User: The target is a MIP18 family-like domain-containing protein from Actinomycetota, possibly just one domain of it. The binder is a nanobody, numbered sequentially along its chain.

Target: MTDANVTIPPLDDVEEAMRDVVDPELGINVVDLGLVYGIEIDDEAVATVNMTLTSAACPLTDVIEEQTRSALVRSGLCSDLKINWVWMPPWGPEKITDDGREQLRALGFTV

Starting nanobody: QVQLQESGGGLVQPGGSLRLSCAASGTNLGLISTGWYRQAPGKERELVASINAYGTTKYAESVEGRFTISRDNVKNTLYLQMNSLKPEDTAMYYCRDHFFDSWGQGTQVTVSS

A model of the two together, with the target as the first chain:
Amino acid sequence: MTDANVTIPPLDDVEEAMRDVVDPELGINVVDLGLVYGIEIDDEAVATVNMTLTSAACPLTDVIEEQTRSALVRSGLCSDLKINWVWMPPWGPEKITDDGREQLRALGFTV
Amino acid sequence: QVQLQESGGGLVQPGGSLRLSCAASGTNLGLISTGWYRQAPGKERELVASINAYGTTKYAESVEGRFTISRDNVKNTLYLQMNSLKPEDTAMYYCRDHFFDSWGQGTQVTVSS
Repeated sequence: MTDANVTIPPLDDVEEAMRDVVDPELGINVVDLGLVYGIEIDDEAVATVNMTLTSAACPLTDVIEEQTRSALVRSGLCSDLKINWVWMPPWGPEKITDDGREQLRALGFTV
Repeated sequence: QVQLQESGGGLVQPGGSLRLSCAASGTNLGLISTGWYRQAPGKERELVASINAYGTTKYAESVEGRFTISRDNVKNTLYLQMNSLKPEDTAMYYCRDHFFDSWGQGTQVTVSS
């Protein structure tokens, strides 16, 4: 009997796990800041996460990659991680979620 | 909406000092990267100094040792202390919120003998 040993996580579970990945200055997760453009999961449970940055967040890629690996791979949800840094379409404040806006307003931003 | 208002510019002799202020509303300067830029006539706008949420500062080579960026998080105000001013420091100075990419209206600094 040879069944596949790889369990493919539901996309929704992976998307929810990405809420554990935060901008270290603001403490707001990357999903609510609108930085996650897409997630693909292959038949080996490898997650490819298409992410962007604001121009101000450029030095944070290593921190975000480590947090993402912790949330998706070390958690046991996915077998491996690939982050694809994308710049199109350009990020803008309209991509911030309602929850992200509420958190930013609590920190004194007008959004 | 983010609003940034610069002040403190003026006419000063070479070797003099000025302190620029940028009062902010609609943003929280203590939680984001911000900076001062300048534009001389006929030149492109250039970064002068920046400060991030952790207080880490960066300076253009041309002003390092003479200019100091700082902020007051209680007043939500960004500062640029400019010492040992030179004629080449003559420019319109702007503050910028790097998160929303918002700019102030600018304040003129003129260094003339």

Where is the site?

Model: It is largely made of target loops, including P24 to L26, T54, S55, W91 and G108 to V111, with helical residues such as P93, L104 and L107. All structures here are computed, so every effect on binding is a prediction rather than a measurement. Mutations are in the binder, and each candidate is compared with its parent, the best design so far.

User: In CDR2, A53 rests against target E25. Should I expect A53→F to boost binding?

Model: No, expect a decline. The model cannot place this candidate reliably, perhaps because the ring needs more room than alanine leaves.

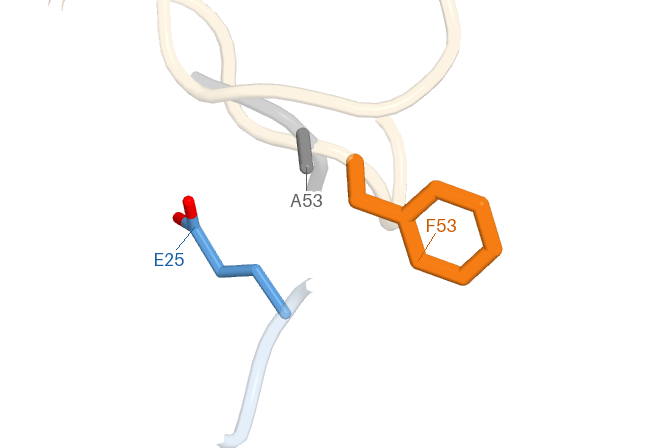
A53→F beside target E25, with the old side chain gray, the new one orange and target residues blue. Throughout, dashed lines are the polar contacts of just the one model drawn; a bond that most other predictions lack is treated as absent in the text.

User: N52, also in CDR2, only grazes target E25. Does N52→D bring stronger binding than the parent's?

Model: No, predicted binding about matches, and the parent stays. D52 puts a negative charge near the target's E25, while binder H98 and F99 gain backbone hydrogen bonds to target S55 and T54, and H98 meets target A57. Repulsion and gains may cancel.

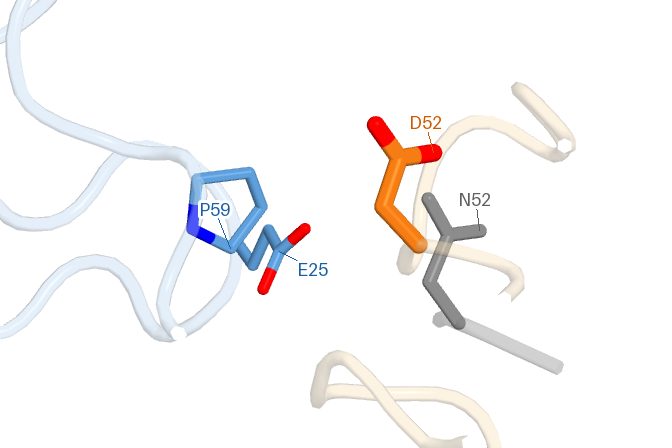
N52→D with target E25 and P59.

User: In CDR1, G26 makes a backbone-to-backbone hydrogen bond with target T110. In CDR3, F100 lies against target P93, F109 and V111. Could G26→V + F100→V cost some grip?

Model: Yes, the predicted grip loosens, and no dependable pose emerges. Valine may restrict the backbone at 26 or underfill the space at 100.

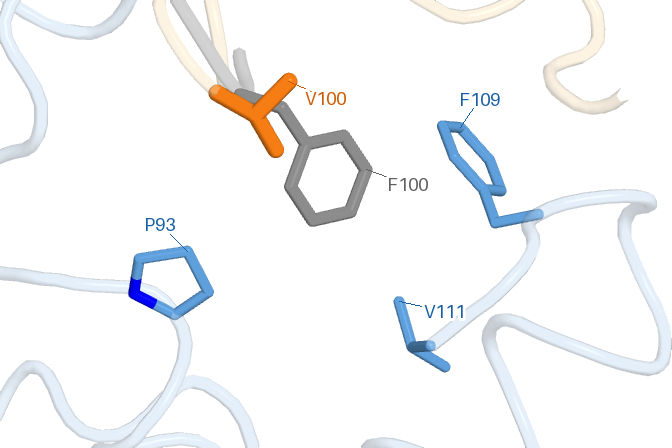
F100→V overlaid on the parent's pose, with target P93, F109 and V111.

User: L31 in CDR1 contacts target L107 and F109. Is L31→F affinity-enhancing, affinity-reducing or affinity-neutral?

Model: Affinity-enhancing, by a large predicted margin, so this becomes the parent. F31 keeps both partners, and its broad ring probably covers these hydrophobic residues better. Binder A53 also gains a backbone hydrogen bond to target E25, and H98 engages target S55 and A57.

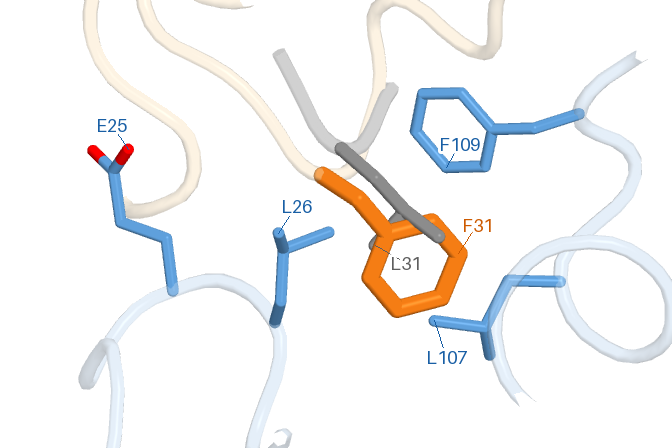
L31→F with target E25, L26, L107 and F109.

User: G26 bonds to target T110, F31 covers target L107 and F109, and CDR3's D101 touches target S55. By your best estimate, does G26→R + F31→L + D101→Q strengthen, weaken or preserve binding?

Model: It weakens it greatly, by this estimate, with no trustworthy pose. Giving up the F31 ring probably contributes, though the other mutations may too.

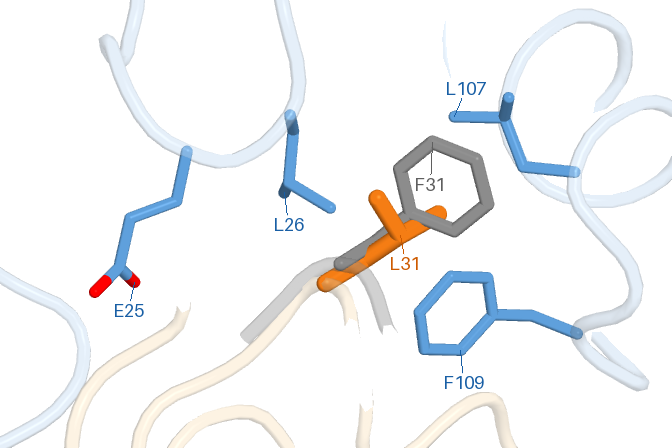
F31→L with target E25, L26, L107 and F109.

User: Y54 in CDR2 hydrogen-bonds to the backbone of target P24 and leans on E25. F100 now touches target W91, P93, F109 and V111. Should I expect Y54→F + F100→L to boost binding?

Model: Yes, a boost is predicted, and both mutations carry forward. F54 loses the hydrogen bond but packs against target P24 and E25. L100 keeps only target P93 and V111, while binder F99 gains target L104 and F109, so the smaller leucine may let its neighbor settle in. This comes despite binder H98 losing target S55 and A57, and F99 its hydrogen bond to target T54. Neither mutation can take sole credit.

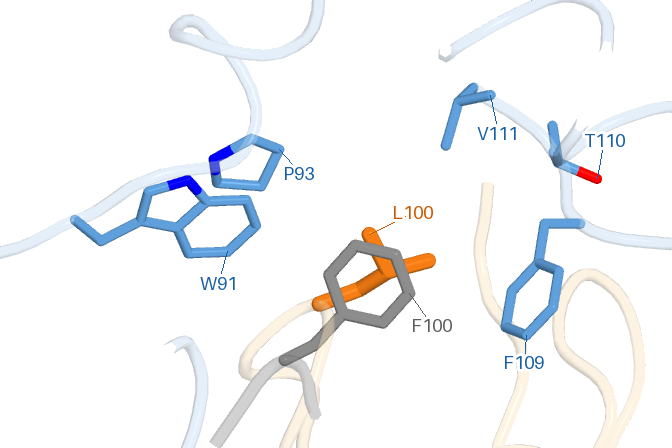
F100→L with target W91, P93, F109, T110 and V111.

User: F31 now reaches target L26 as well as L107 and F109, and F54 sits on target P24 and E25. Does F31→L + F54→Y bring stronger binding?

Model: No, modeled binding weakens. L31 keeps the same partners, Y54 touches target E25 and L60, and binder A53 loses its hydrogen bond to target E25. Leucine at 100 evidently cannot make up for these reversions.

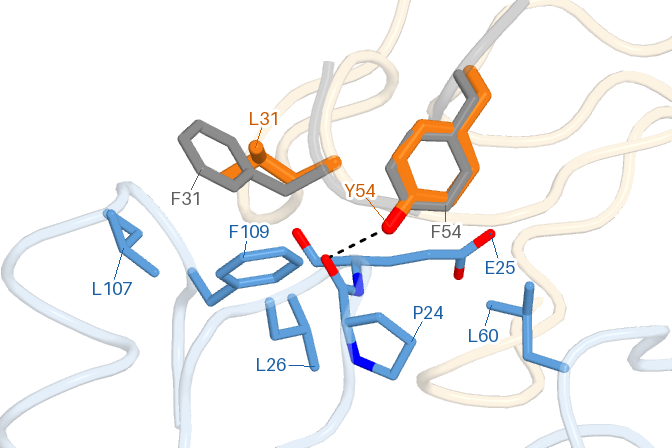
F31→L + F54→Y with target P24, E25, L26, L60, L107 and F109.

User: S33 in CDR1 brushes target E25, while A53 both packs against it and makes a backbone hydrogen bond to it. Could S33→A + A53→V cost some grip?

Model: Yes, the predicted grip loosens sharply, and placement becomes uncertain. As with phenylalanine, extra bulk at 53 may be the trouble, though S33→A is not tested separately.

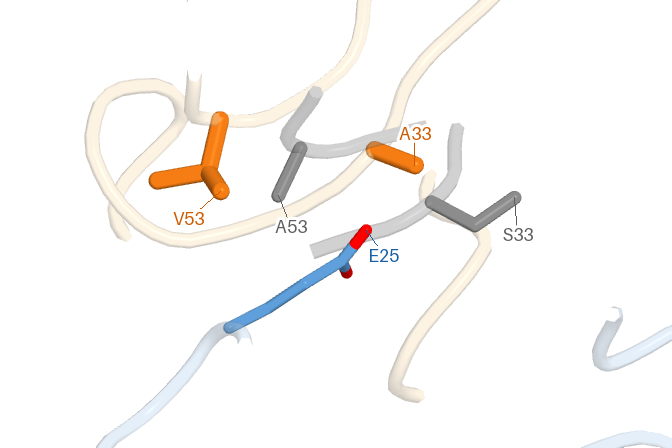
S33→A + A53→V with target E25.

User: I32 in CDR1 presses on target F109, and L100 on target P93 and V111. How would you categorize I32→E + L100→I?

Model: Strongly affinity-reducing in the prediction, with no reliable pose. A carboxylate is a poor partner for a phenyl ring, and isoleucine's branching may fit differently from leucine's.

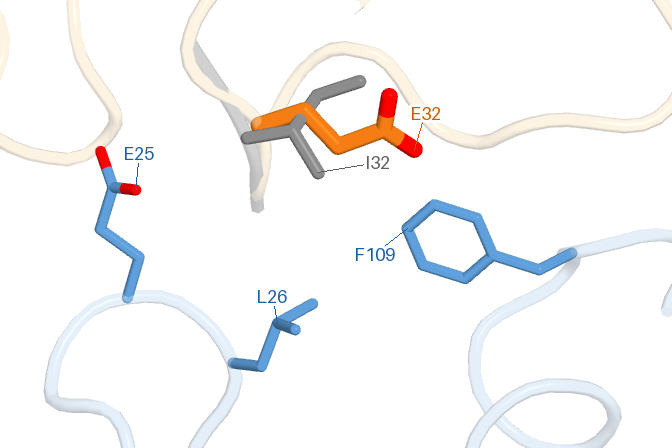
I32→E overlaid on the parent's pose, with target E25, L26 and F109.

User: F31 touches target L26, L107 and F109, and F54 target P24 and E25. F99 in CDR3 sits among target L26, T54, W91, L104 and F109. What is your estimate for F31→K + F54→L + F99→I?

Model: Binding weakens greatly, by this estimate, and the model finds no convincing arrangement. The interface rings at these positions all go at once, and lysine brings charge to a hydrophobic patch, so the blame cannot be divided.

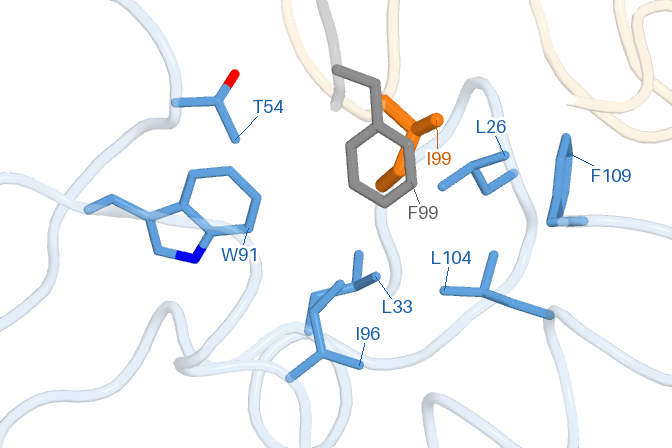
F99→I with target L26, L33, T54, W91, I96, L104 and F109.

User: Binder G30 in CDR1, G55 in CDR2 and D101 in CDR3 have no lasting target contact in this parent. Should I expect G30→A + G55→D + D101→G to boost binding?

Model: Yes, a boost is predicted, and this is the new parent. The new residues make no lasting contact either, and F31 loses target L26, so contacts do not explain the gain. Altered loop shape is one possibility.

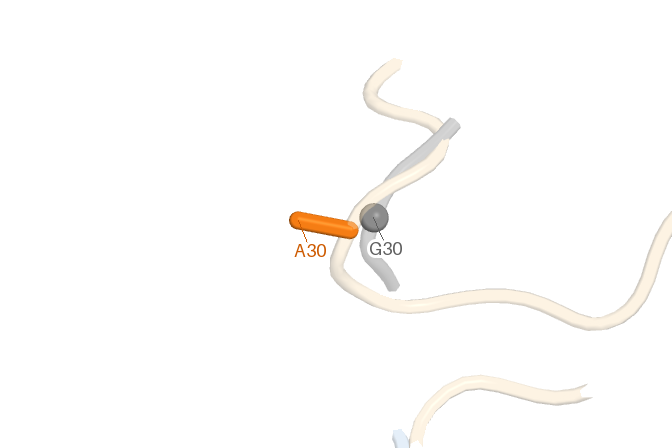
G30→A, with no target residue close enough to draw.

User: G26 bonds to target T110, F31 covers target L107 and F109, and S33 skims target E25. Does G26→R + F31→M + S33→G bring stronger binding?

Model: No, predicted binding weakens markedly, with no settled pose. Flexible methionine may be a poor substitute for a flat ring, and the other mutations could disturb CDR1.

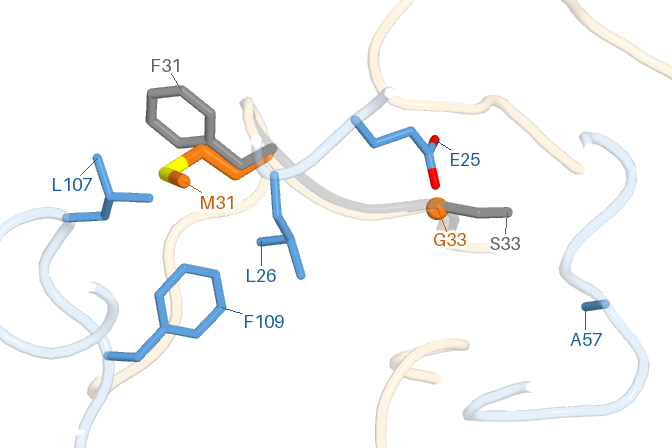
F31→M + S33→G overlaid on the parent's pose, with target E25, L26, A57, L107 and F109.

User: F31 contacts target L107 and F109, F54 target P24 and E25, and L100 target P93 and V111. Could F31→L + F54→Y + L100→F cost some grip?

Model: Yes, the modeled grip loosens a great deal. Yet L31 adds target L26, Y54 regains its hydrogen bond to target P24, and F100 adds target W91 and F109. Binder F99 loses target F109, consistent with positions 99 and 100 competing for that ring. More contacts need not mean a better fit.

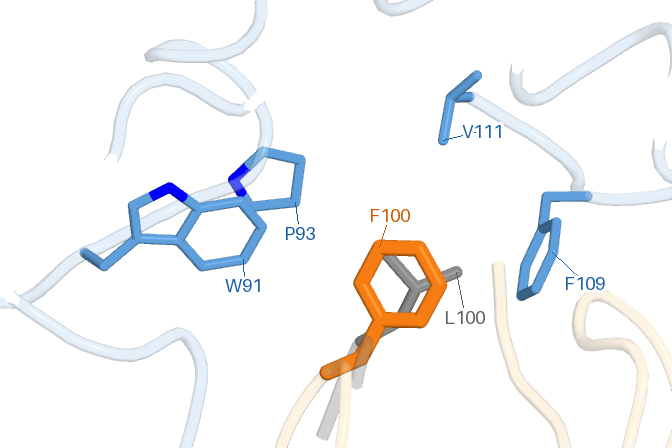
L100→F with target W91, P93, F109 and V111.

User: S33 is marginally in contact with target E25, and F54 rests on target P24 and E25. How would you categorize S33→K + F54→R?

Model: Affinity-reducing, as modeled. Positive charges might seem to suit target E25, but K33 only grazes it and target A57, while R54 hardly reaches target P24. A53 also loses its hydrogen bond. Ring packing is apparently traded for little in return.

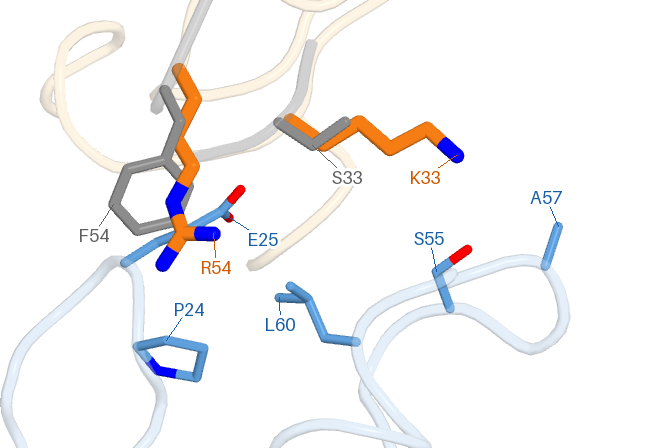
S33→K + F54→R with target P24, E25, S55, A57 and L60.

User: T27 in CDR1 lies against target F109. Does T27→Y strengthen, weaken or preserve binding?

Model: It weakens it greatly, by this estimate, leaving no credible pose. Tyrosine may be too large where several binder residues already crowd around target F109.

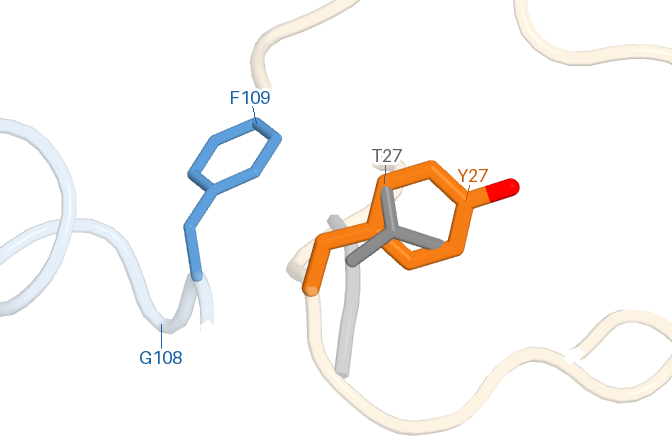
T27→Y with target G108 and F109.

User: G26 has its backbone bond to target T110, and F54 packs against target P24 and E25. Should I expect G26→T + F54→V to boost binding?

Model: No, expect a steep decline. T26 keeps the bond and adds packing on target T110, but V54 has no lasting contact. Valine's short reach is the likelier cause, though a cost from T26 cannot be excluded.

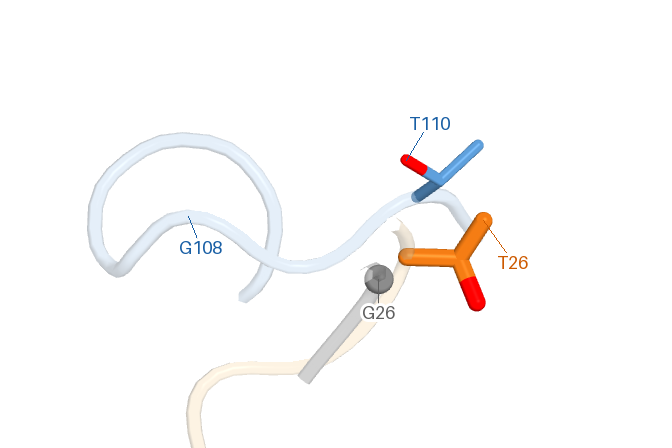
G26→T with target G108 and T110.

User: A53 packs and bonds with target E25, and F99 nestles among target L26, T54, W91, L104 and F109. Does A53→Y + F99→Q bring stronger binding?

Model: No, predicted binding is far weaker, and the pose is unresolved. Either mutation could be responsible: one adds bulk at 53, and the other puts a polar amide in a mostly hydrophobic pocket.

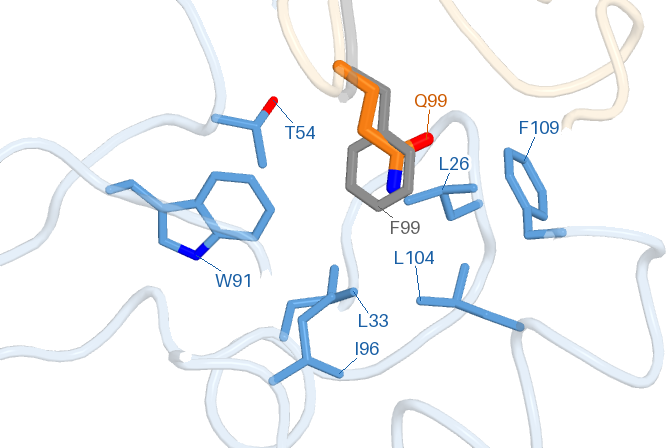
F99→Q overlaid on the parent's pose, with target L26, L33, T54, W91, I96, L104 and F109.

User: With F99 in that same pocket, could F99→I alone cost some grip?

Model: Yes, the predicted grip loosens severely, with no dependable placement. Isoleucine is hydrophobic too, so the pocket seems to need the ring's size and flat shape.

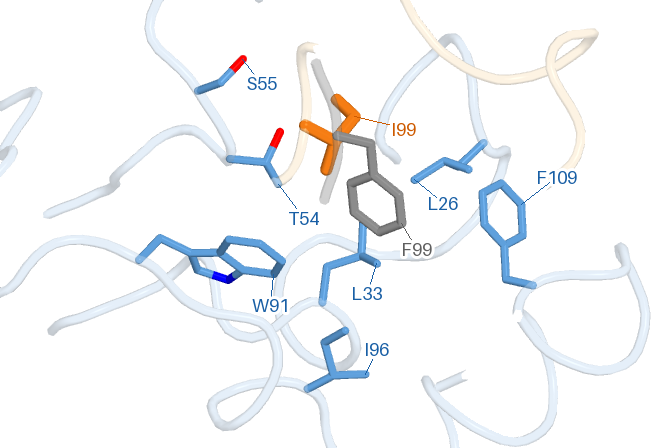
F99→I overlaid on the parent's pose, with target L26, L33, T54, S55, W91, I96 and F109.

User: G26 bonds to target T110, while N28 in CDR1 hydrogen-bonds to the backbone of target L107 and touches F109. How would you categorize G26→K + N28→A?

Model: Heavily affinity-reducing in the model, which cannot seat the binder with confidence. Alanine cannot make asparagine's side-chain hydrogen bond, and lysine may disturb the backbone pairing at 26.

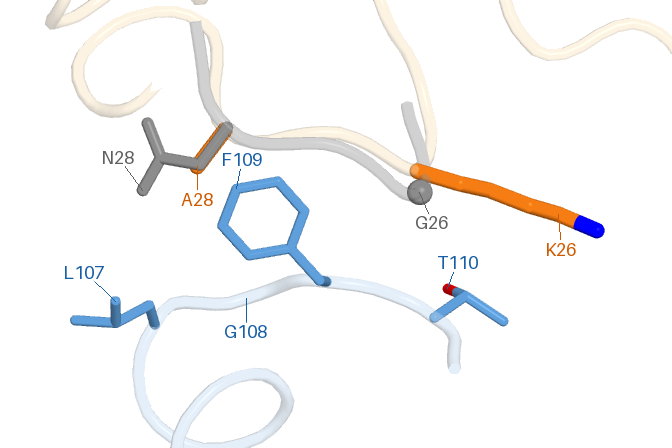
G26→K + N28→A overlaid on the parent's pose, with target L107, G108, F109 and T110.

User: Which design comes out best overall?

Model: The one carrying G30→A + L31→F + Y54→F + G55→D + F100→L + D101→G. It is predicted to bind far better than the start, with moderate confidence in its interface.

Final nanobody: QVQLQESGGGLVQPGGSLRLSCAASGTNLAFISTGWYRQAPGKERELVASINAFDTTKYAESVEGRFTISRDNVKNTLYLQMNSLKPEDTAMYYCRDHFLGSWGQGTQVTVSS

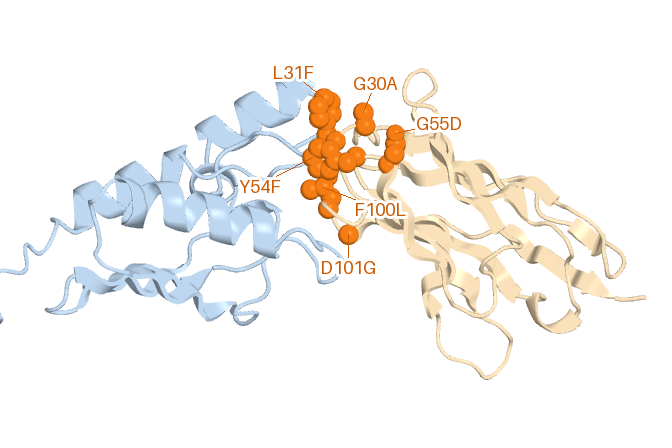
The final complex, with the target pale blue, the binder pale orange and side chains that differ from the start as orange spheres.

User: What does this target want from a binder?

Model: The predictions favor close hydrophobic packing around target F109, supplied by binder T27, N28, F31, I32 and F99. Phenylalanine at 31 and at 99 has the clearest support, since each is tested by a single mutation. Phenylalanine at 54, over target P24 and E25, and leucine at 100, on target P93 and V111, are favored as a pair.

They also favor keeping alanine at 53, and G26 and N28 with their hydrogen bonds to the target's backbone, although the evidence for those last two comes only from combined mutations. A30, D55 and G101 help as a group without steady contact. Avoid large rings at 27 and 53 and non-aromatic residues at 31, 54 and 99, and be wary of charges against the hydrophobic patch or positive residues whose only appeal is nearness to target E25.